# Shaping a minibinder against a cupin domain

Our target is a cupin domain-containing protein from Actinomycetota, possibly just one domain of it.

Here is its sequence: MTTTARATQQHEDERVRVTRWDFEPGESTGRHVHEHDYVVVPVVDGRTSVITPDGTVTASELRAGESYARPAGGEHEVVNAGTSPLAFVEIELK

Our starting binder has 69 residues: MTVEELLEEIKPVLRKVLDDAYEEARQDLIAAGASEEDLRENEERKEANFAFAVSEIRSILERRAREAQ

A model of the two together, with the target as the first chain:
């Protein structure tokens, strides 16, 4: 049984929406679609599994200090595949 | 508004959010028994993250500006 990660809105205005995600091991964002281009800012090192609608699972390593961007339109679910709490900040550019 | 002007408006938001997020991370590390070196490394990573995030945002905004032609 998958437990949902905690999403906490940090800021929102006409230009950006900023959400913090916190995951205990095994927790998931649930499947979602990104409406906007976004930047992921890892707060701690961790491992994720990214699951796409076709069932493909891609392992990723997140490193604090290594932010990255993704284009709008992606649909996926992100799961904390590690053994420790994971956190990152998502910055959506409206 | 230019890419630079928009970026300068976004930076203060990013700064506050990252400072707050990394302070929470620092407290979690302390609770987990992290060393002083781990805590200093976390602070260095925060600054690196800020720089990377600004760079990624600039790239997105520059791409949008090119595509609007």
């Amino acid at each position: 049984m998958t437990t949902t990660a905690r999403a906490t809105q940090q800021h929102e205005d006409e230009r950006v929406r900023v959400t913090r995600w916190d995951f205990e091991p095994g927790e998931s964002t649930g499947r979602h679609v990104h409406e906007h281009d976004y930047v992921v800012v890892p707060v701690v090192d961790g491992r994720t599994s990214v699951i796409t609608p076709d069932g493909t699972v891609t392992a990723s390593e997140l490193r604090a200090g290594e932010s990255y961007a993704r284009p709008a339109g992606g649909e996926h679910e992100v799961v904390n595949a590690g053994t420790s709490p994971l956190a990152f900040v998502e910055i959506e550019l409206k | 508004m230019t890419v630079e002007e928009l970026l300068e408006e976004i930076k203060p938001v990013l700064r506050k959010v990252l400072d707050d997020a990394y302070e929470e991370a620092r407290q979690d590390l302390i609770a987990a028994g992290a060393s002083e070196e781990d805590l200093r490394e976390n602070e260095e990573r925060k600054e690196a993250n800020f720089a990377f995030a600004v760079s990624e945002i600039r790239s997105i905004l520059e791409r949008r500006a090119r595509e609007a032609q």

The site lies mostly on the target's strands, where V16, V18, V39, V41, V89, I91 and L93 offer a hydrophobic surface, accompanied by charged R15, R20 and D37 and a loop spanning G65 to S67. Two binder helices lie across it.

Every structure and binding effect here is computed rather than measured. We compare each variant with the parent, meaning the best design so far. Residues belong to the binder unless I assign them to the target.

## 1. A25->Y, R45->Y, A48->T, R64->N

In the parent, A25 grazes target V43, A48 meets target G65, and R45 forms a salt bridge with target D45. R64 pairs with target D37 and hydrogen-bonds to the backbone of target L93 and K94.

These replacements are likely detrimental to binding, relative to the parent. Y25 reaches target V44, but both salt bridges and those hydrogen bonds disappear, probably outweighing that gain.

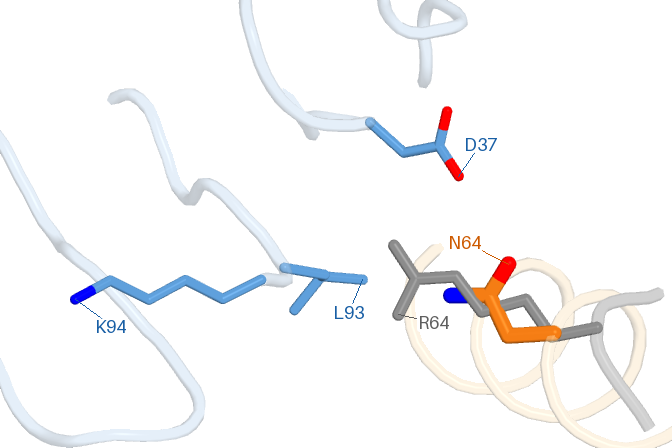
R64->N beside target D37, L93 and K94, with the old side chain gray, the new one orange and target residues blue. In every panel, a dashed line is a polar contact in that particular model; a bond that most other predictions lack is treated as absent in the text.

## 2. L6->E, L14->W, I57->Y, I60->Y

L6 touches target R15, L14 touches target I91, and both isoleucines rest on target L93.

The combination is likely a major setback. The binder can no longer be placed reliably. Three larger aromatic side chains may crowd the interface, though we cannot blame any one replacement.

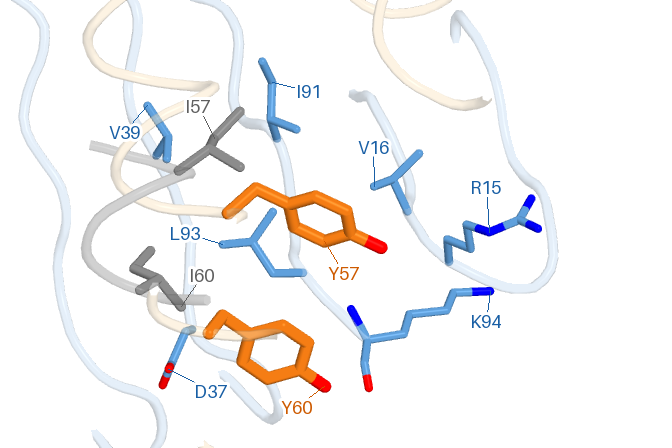
I60->Y and I57->Y near target D37, V39, I91 and L93.

## 3. I57->L

I57, on the second helix, leans against target L93.

In this variant, predicted binding is about as strong as in the parent. Leucine keeps that contact and adds target V39 and I91. Extra contacts need not help; these similarly sized side chains seem interchangeable here.

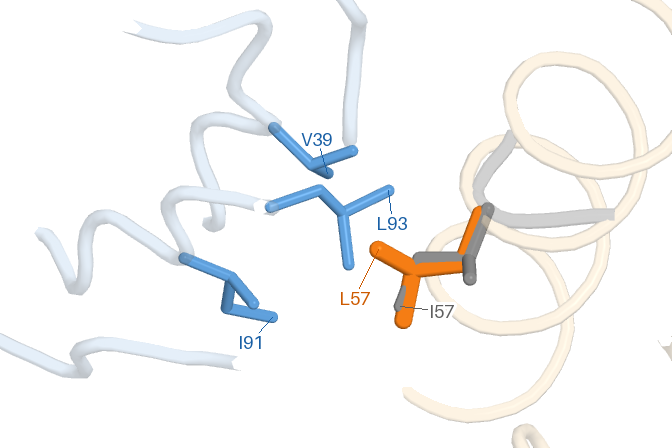
I57->L with target V39, I91 and L93.

## 4. V13->T

V13, on the first helix, sits against target H11.

The replacement is likely neutral for binding. Threonine still meets target H11, perhaps because it shares valine's branched shape.

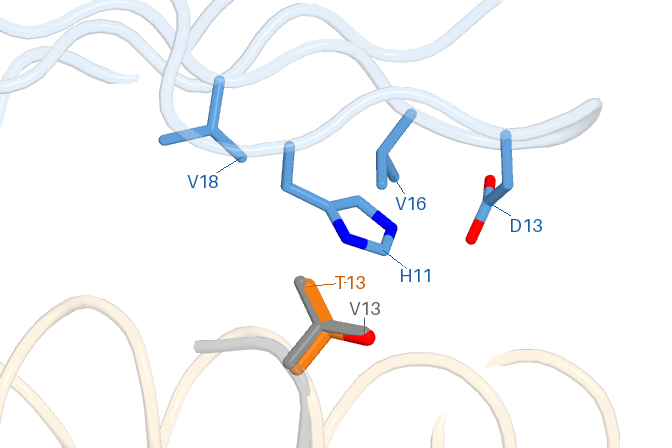
V13->T with target H11, D13, V16 and V18.

## 5. E56->V

E56, on the second helix, lies against target V39, Y68 and A69.

This is likely a wash. Valine keeps those neighbors and adds target S67, while contacts elsewhere come and go. The negative charge appears dispensable.

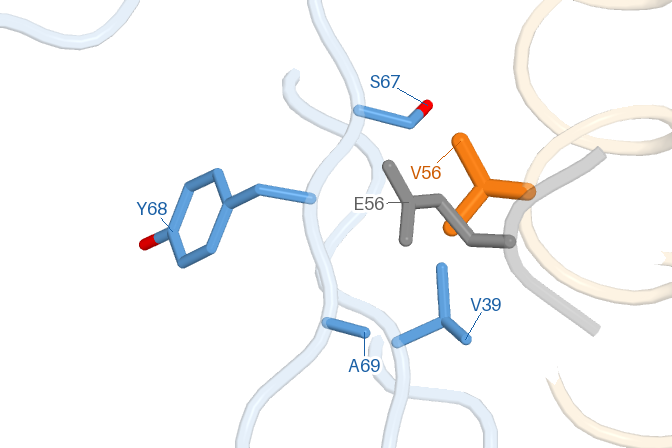
E56->V with target V39, S67, Y68 and A69.

## 6. A25->W

A25, on the first helix, only brushes target V43.

With tryptophan, modelled binding roughly matches the parent's. The ring covers target V43 and V44, suggesting that filling this spot offers little.

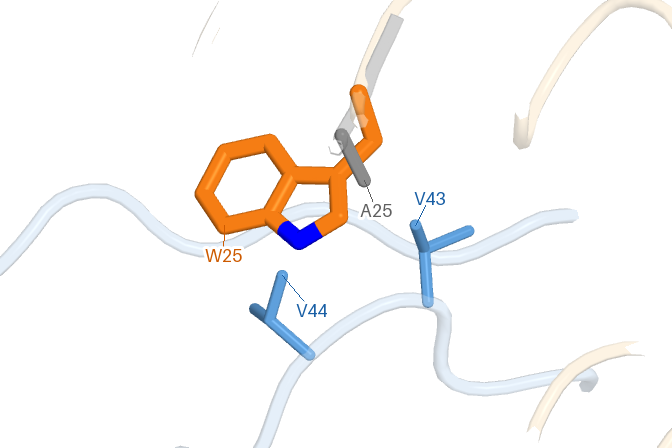
A25->W with target V43 and V44.

## 7. I10->Y, L14->V, E24->L, R45->E

I10 and L14 touch target V16 and I91, respectively; E24 and R45 form salt bridges with target R20 and D45.

Together, the replacements are likely neutral for binding. Y10 adds target R15 and L93, possibly offsetting the lost bridges and the shorter reach of V14.

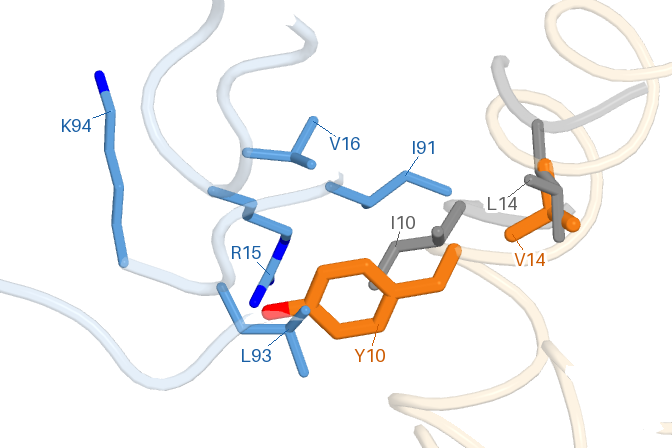
I10->Y and L14->V with target R15, V16, I91 and L93.

## 8. L6->E, V13->M, N49->T, E56->H

Our parent is still the starting design. L6 meets target R15, V13 target H11, and E56 target V39, Y68 and A69. N49 hydrogen-bonds with target P42, E66 and S67.

This set is likely an improvement, and becomes the parent. M13 extends to target V18, and H56 hydrogen-bonds to target S67. These gains may outweigh the hydrogen bonds lost at position 49, but we cannot apportion credit.

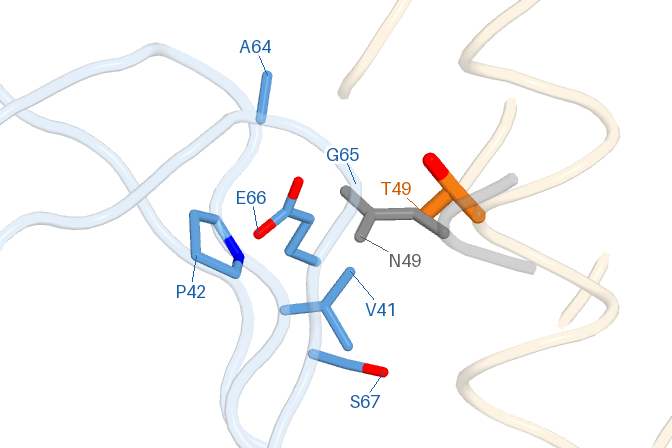
N49->T with target V41, P42 and A64 through S67.

## 9. A21->I, T49->H

A21, on the first helix, skims target R20, V43 and V89; T49, on the second, touches target G65.

Here the predicted bond with the target is stronger than the parent's, so both replacements carry forward. I21 nestles among target V41, V43 and V89, while H49 hydrogen-bonds to target S67. Better hydrophobic filling, the polar contact, or both could be responsible.

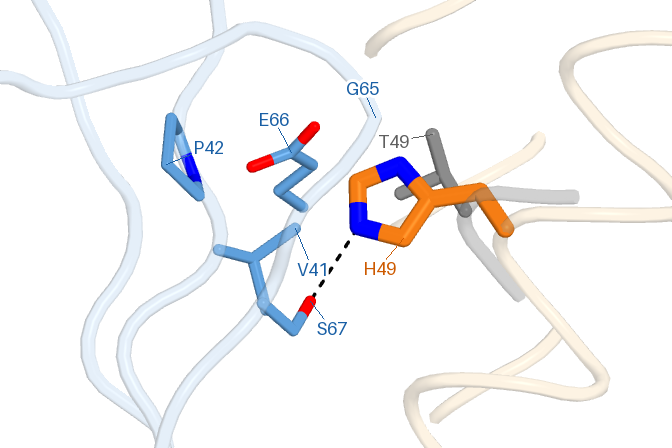
T49->H with target V41, P42 and G65 through S67.

## 10. M1->L, I10->V, I21->Y, R63->K

M1 touches target R15, I10 meets target V16, I21 occupies the target's valine cluster, and R63 pairs with target D37.

These replacements are likely very detrimental to binding. Y21 shifts toward target A64, leaving target V41 and V89. K63 finds no lasting partner, and E24 loses its salt bridge. An oversized ring and lost charge pairing may both contribute.

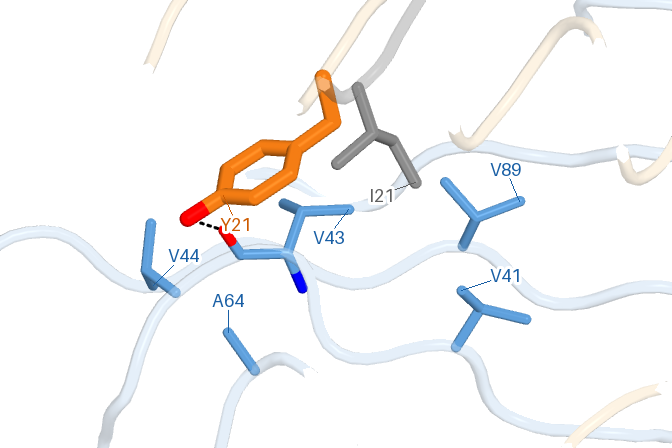
I21->Y with target V41, V43, A64 and V89.

## 11. I21->M

Recall that I21 contacts target V41, V43 and V89.

The replacement is likely a setback. Methionine misses target V89, as does V17 now, and H49 trades its hydrogen bond with target S67 for one with target G65. Isoleucine's compact, branched shape probably fits better than a flexible chain.

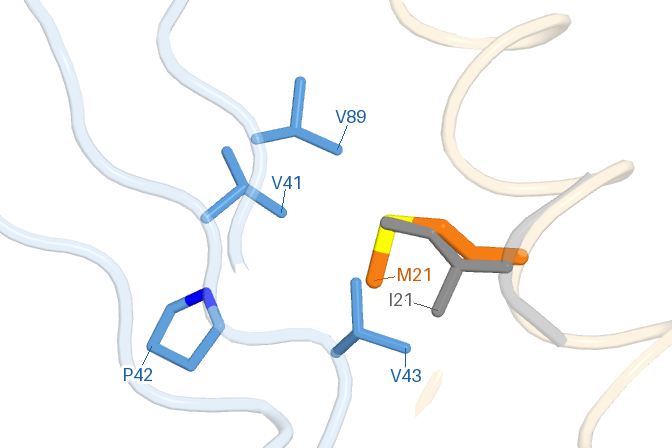
I21->M with target V41, P42, V43 and V89.

## 12. I10->V

I10, on the first helix, rests on target V16.

In this variant, binding is expected to be about as strong as in the parent. Valine preserves the contact, so the extra carbon seems unnecessary.

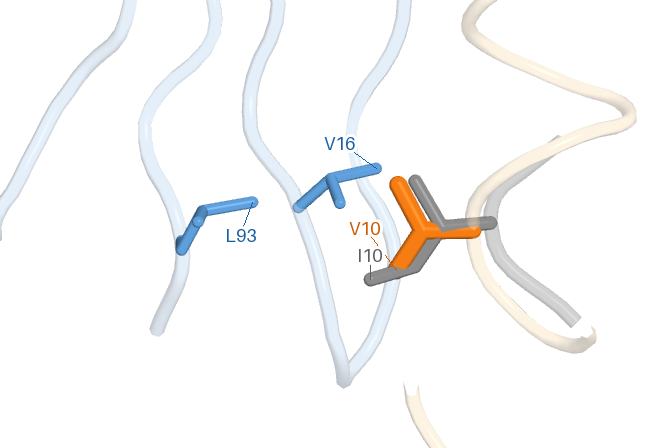
I10->V with target V16 and L93.

## 13. M1->Y, E9->D, E24->Y, I57->Y

M1 touches target R15, E9 and E24 form salt bridges with target R15 and R20, and I57 meets target L93.

Relative to the parent, this set is likely highly detrimental to binding. No trustworthy bound arrangement emerges, so contacts cannot explain it. Variant 2 shares I57->Y, making that replacement a suspect, though it is not isolated.

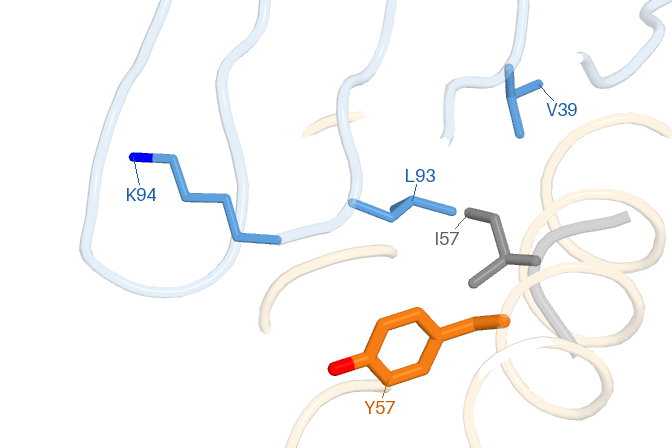
I57->Y with target V39, L93 and K94.

## 14. Y22->H, H56->L

Y22 grazes target G65. H56 lies along target S67, Y68 and A69, hydrogen-bonding to the serine's backbone.

The pair is likely a wash. H22 makes no persistent contact, while L56 covers the histidine's patch plus target V39. Nonpolar contact may compensate for the missing hydrogen bond.

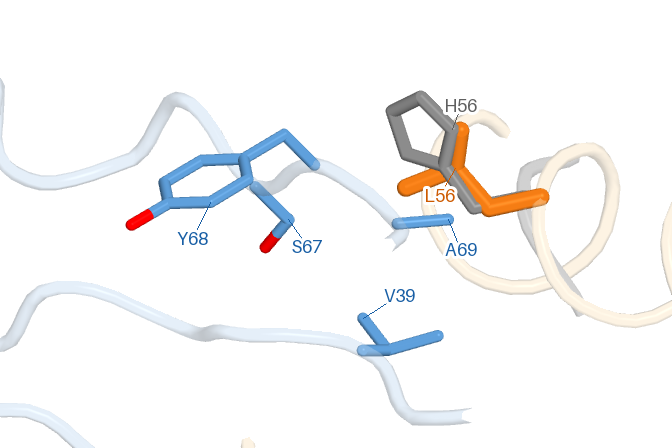
H56->L with target V39, S67, Y68 and A69.

## 15. M1->Q, M13->I, I21->N, R40->K

M1 meets target R15, M13 spans target H11, V16 and V18, and I21 sits among the target's valines. R40 has no regular target partner.

This variant's computed binding is weaker than the parent's. Q1 disengages, I13 loses target V18, and N21 leaves the valines to hydrogen-bond with target Q10 and R20. Those bonds apparently do not repay the lost packing.

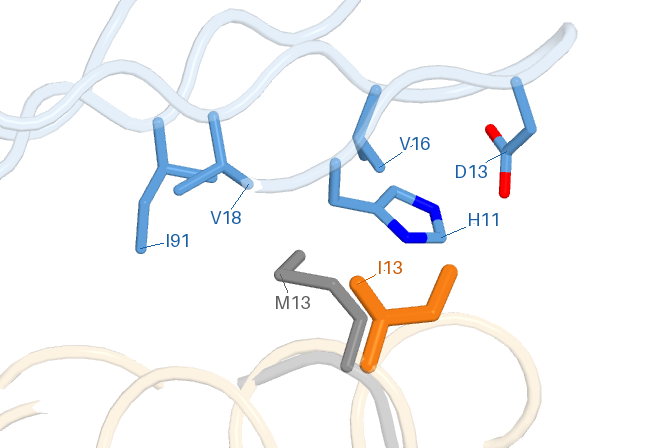
M13->I with target H11, V16, V18 and I91.

## 16. F52->L

F52, on the second helix, lies against target E66.

The replacement is likely beneficial for binding, and carries forward. Leucine touches the same residue, and E9 loses its salt bridge with target R15, so the contacts do not explain the gain.

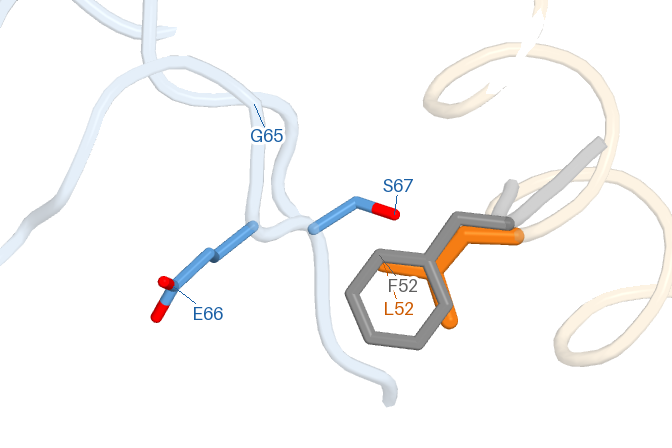
F52->L with target G65, E66 and S67.

## 17. A53->V, H56->E

A53 brushes target S67. H56 hydrogen-bonds to that residue's backbone and contacts target V39, Y68 and A69.

These replacements are likely a wash, and the parent stays. V53 makes only glancing contacts, and E56 retains just target V39 and Y68. Added packing from the first helix may balance the losses.

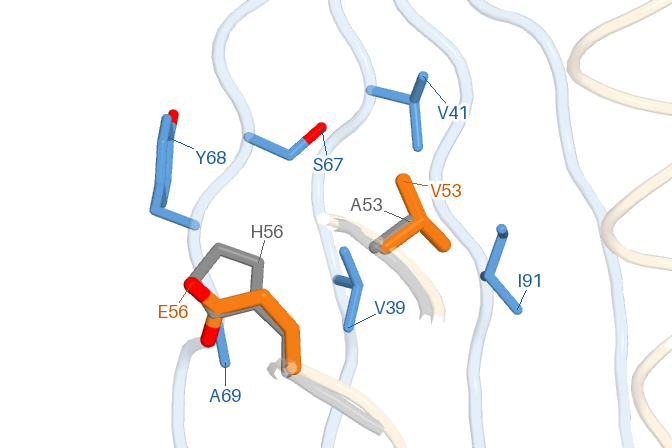
H56->E and A53->V with target V39, V41, S67 and Y68.

## The overall best

Variant 16 is our best design, predicted to bind far better than the start, with a confidently modelled interface. Altogether it carries L6->E, V13->M, A21->I, N49->H, F52->L and E56->H.

Here is its sequence: MTVEEELEEIKPMLRKVLDDIYEEARQDLIAAGASEEDLRENEERKEAHFALAVSHIRSILERRAREAQ

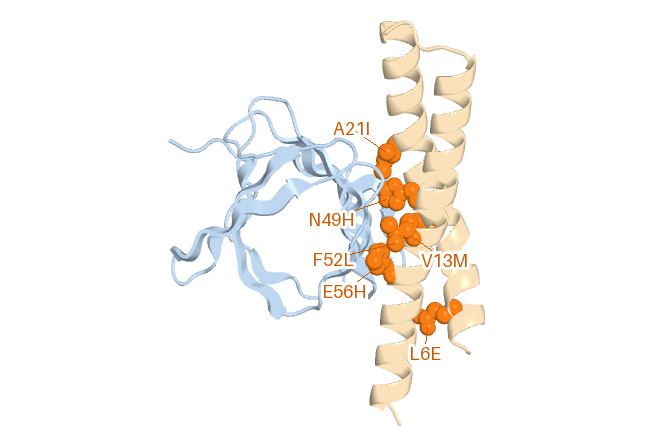
The final complex, with the target pale blue, the binder pale orange and side chains that differ from the start as orange spheres.

So what does this target want? On the first helix, the predictions favor hydrophobic side chains against the target's strands: isoleucine or valine at 10, methionine at 13, valine at 17 and especially isoleucine at 21. Alongside them, E6 and E24 pair with target R15 and R20.

On the second helix, they favor leucine over phenylalanine at 52, with histidine at 49 against the target's loop, although that histidine, like M13, arrives with other replacements. Position 56 tolerates varied chemistry. Isoleucine or leucine at 57 and isoleucine at 60 cover target L93, while R63 and R64 pair with target D37.

The predictions argue against methionine at 21. Less directly, through combined replacements, they also discourage tyrosine or asparagine there, bulky aromatics at 14, 57 and 60, and giving up the arginines at 63 and 64.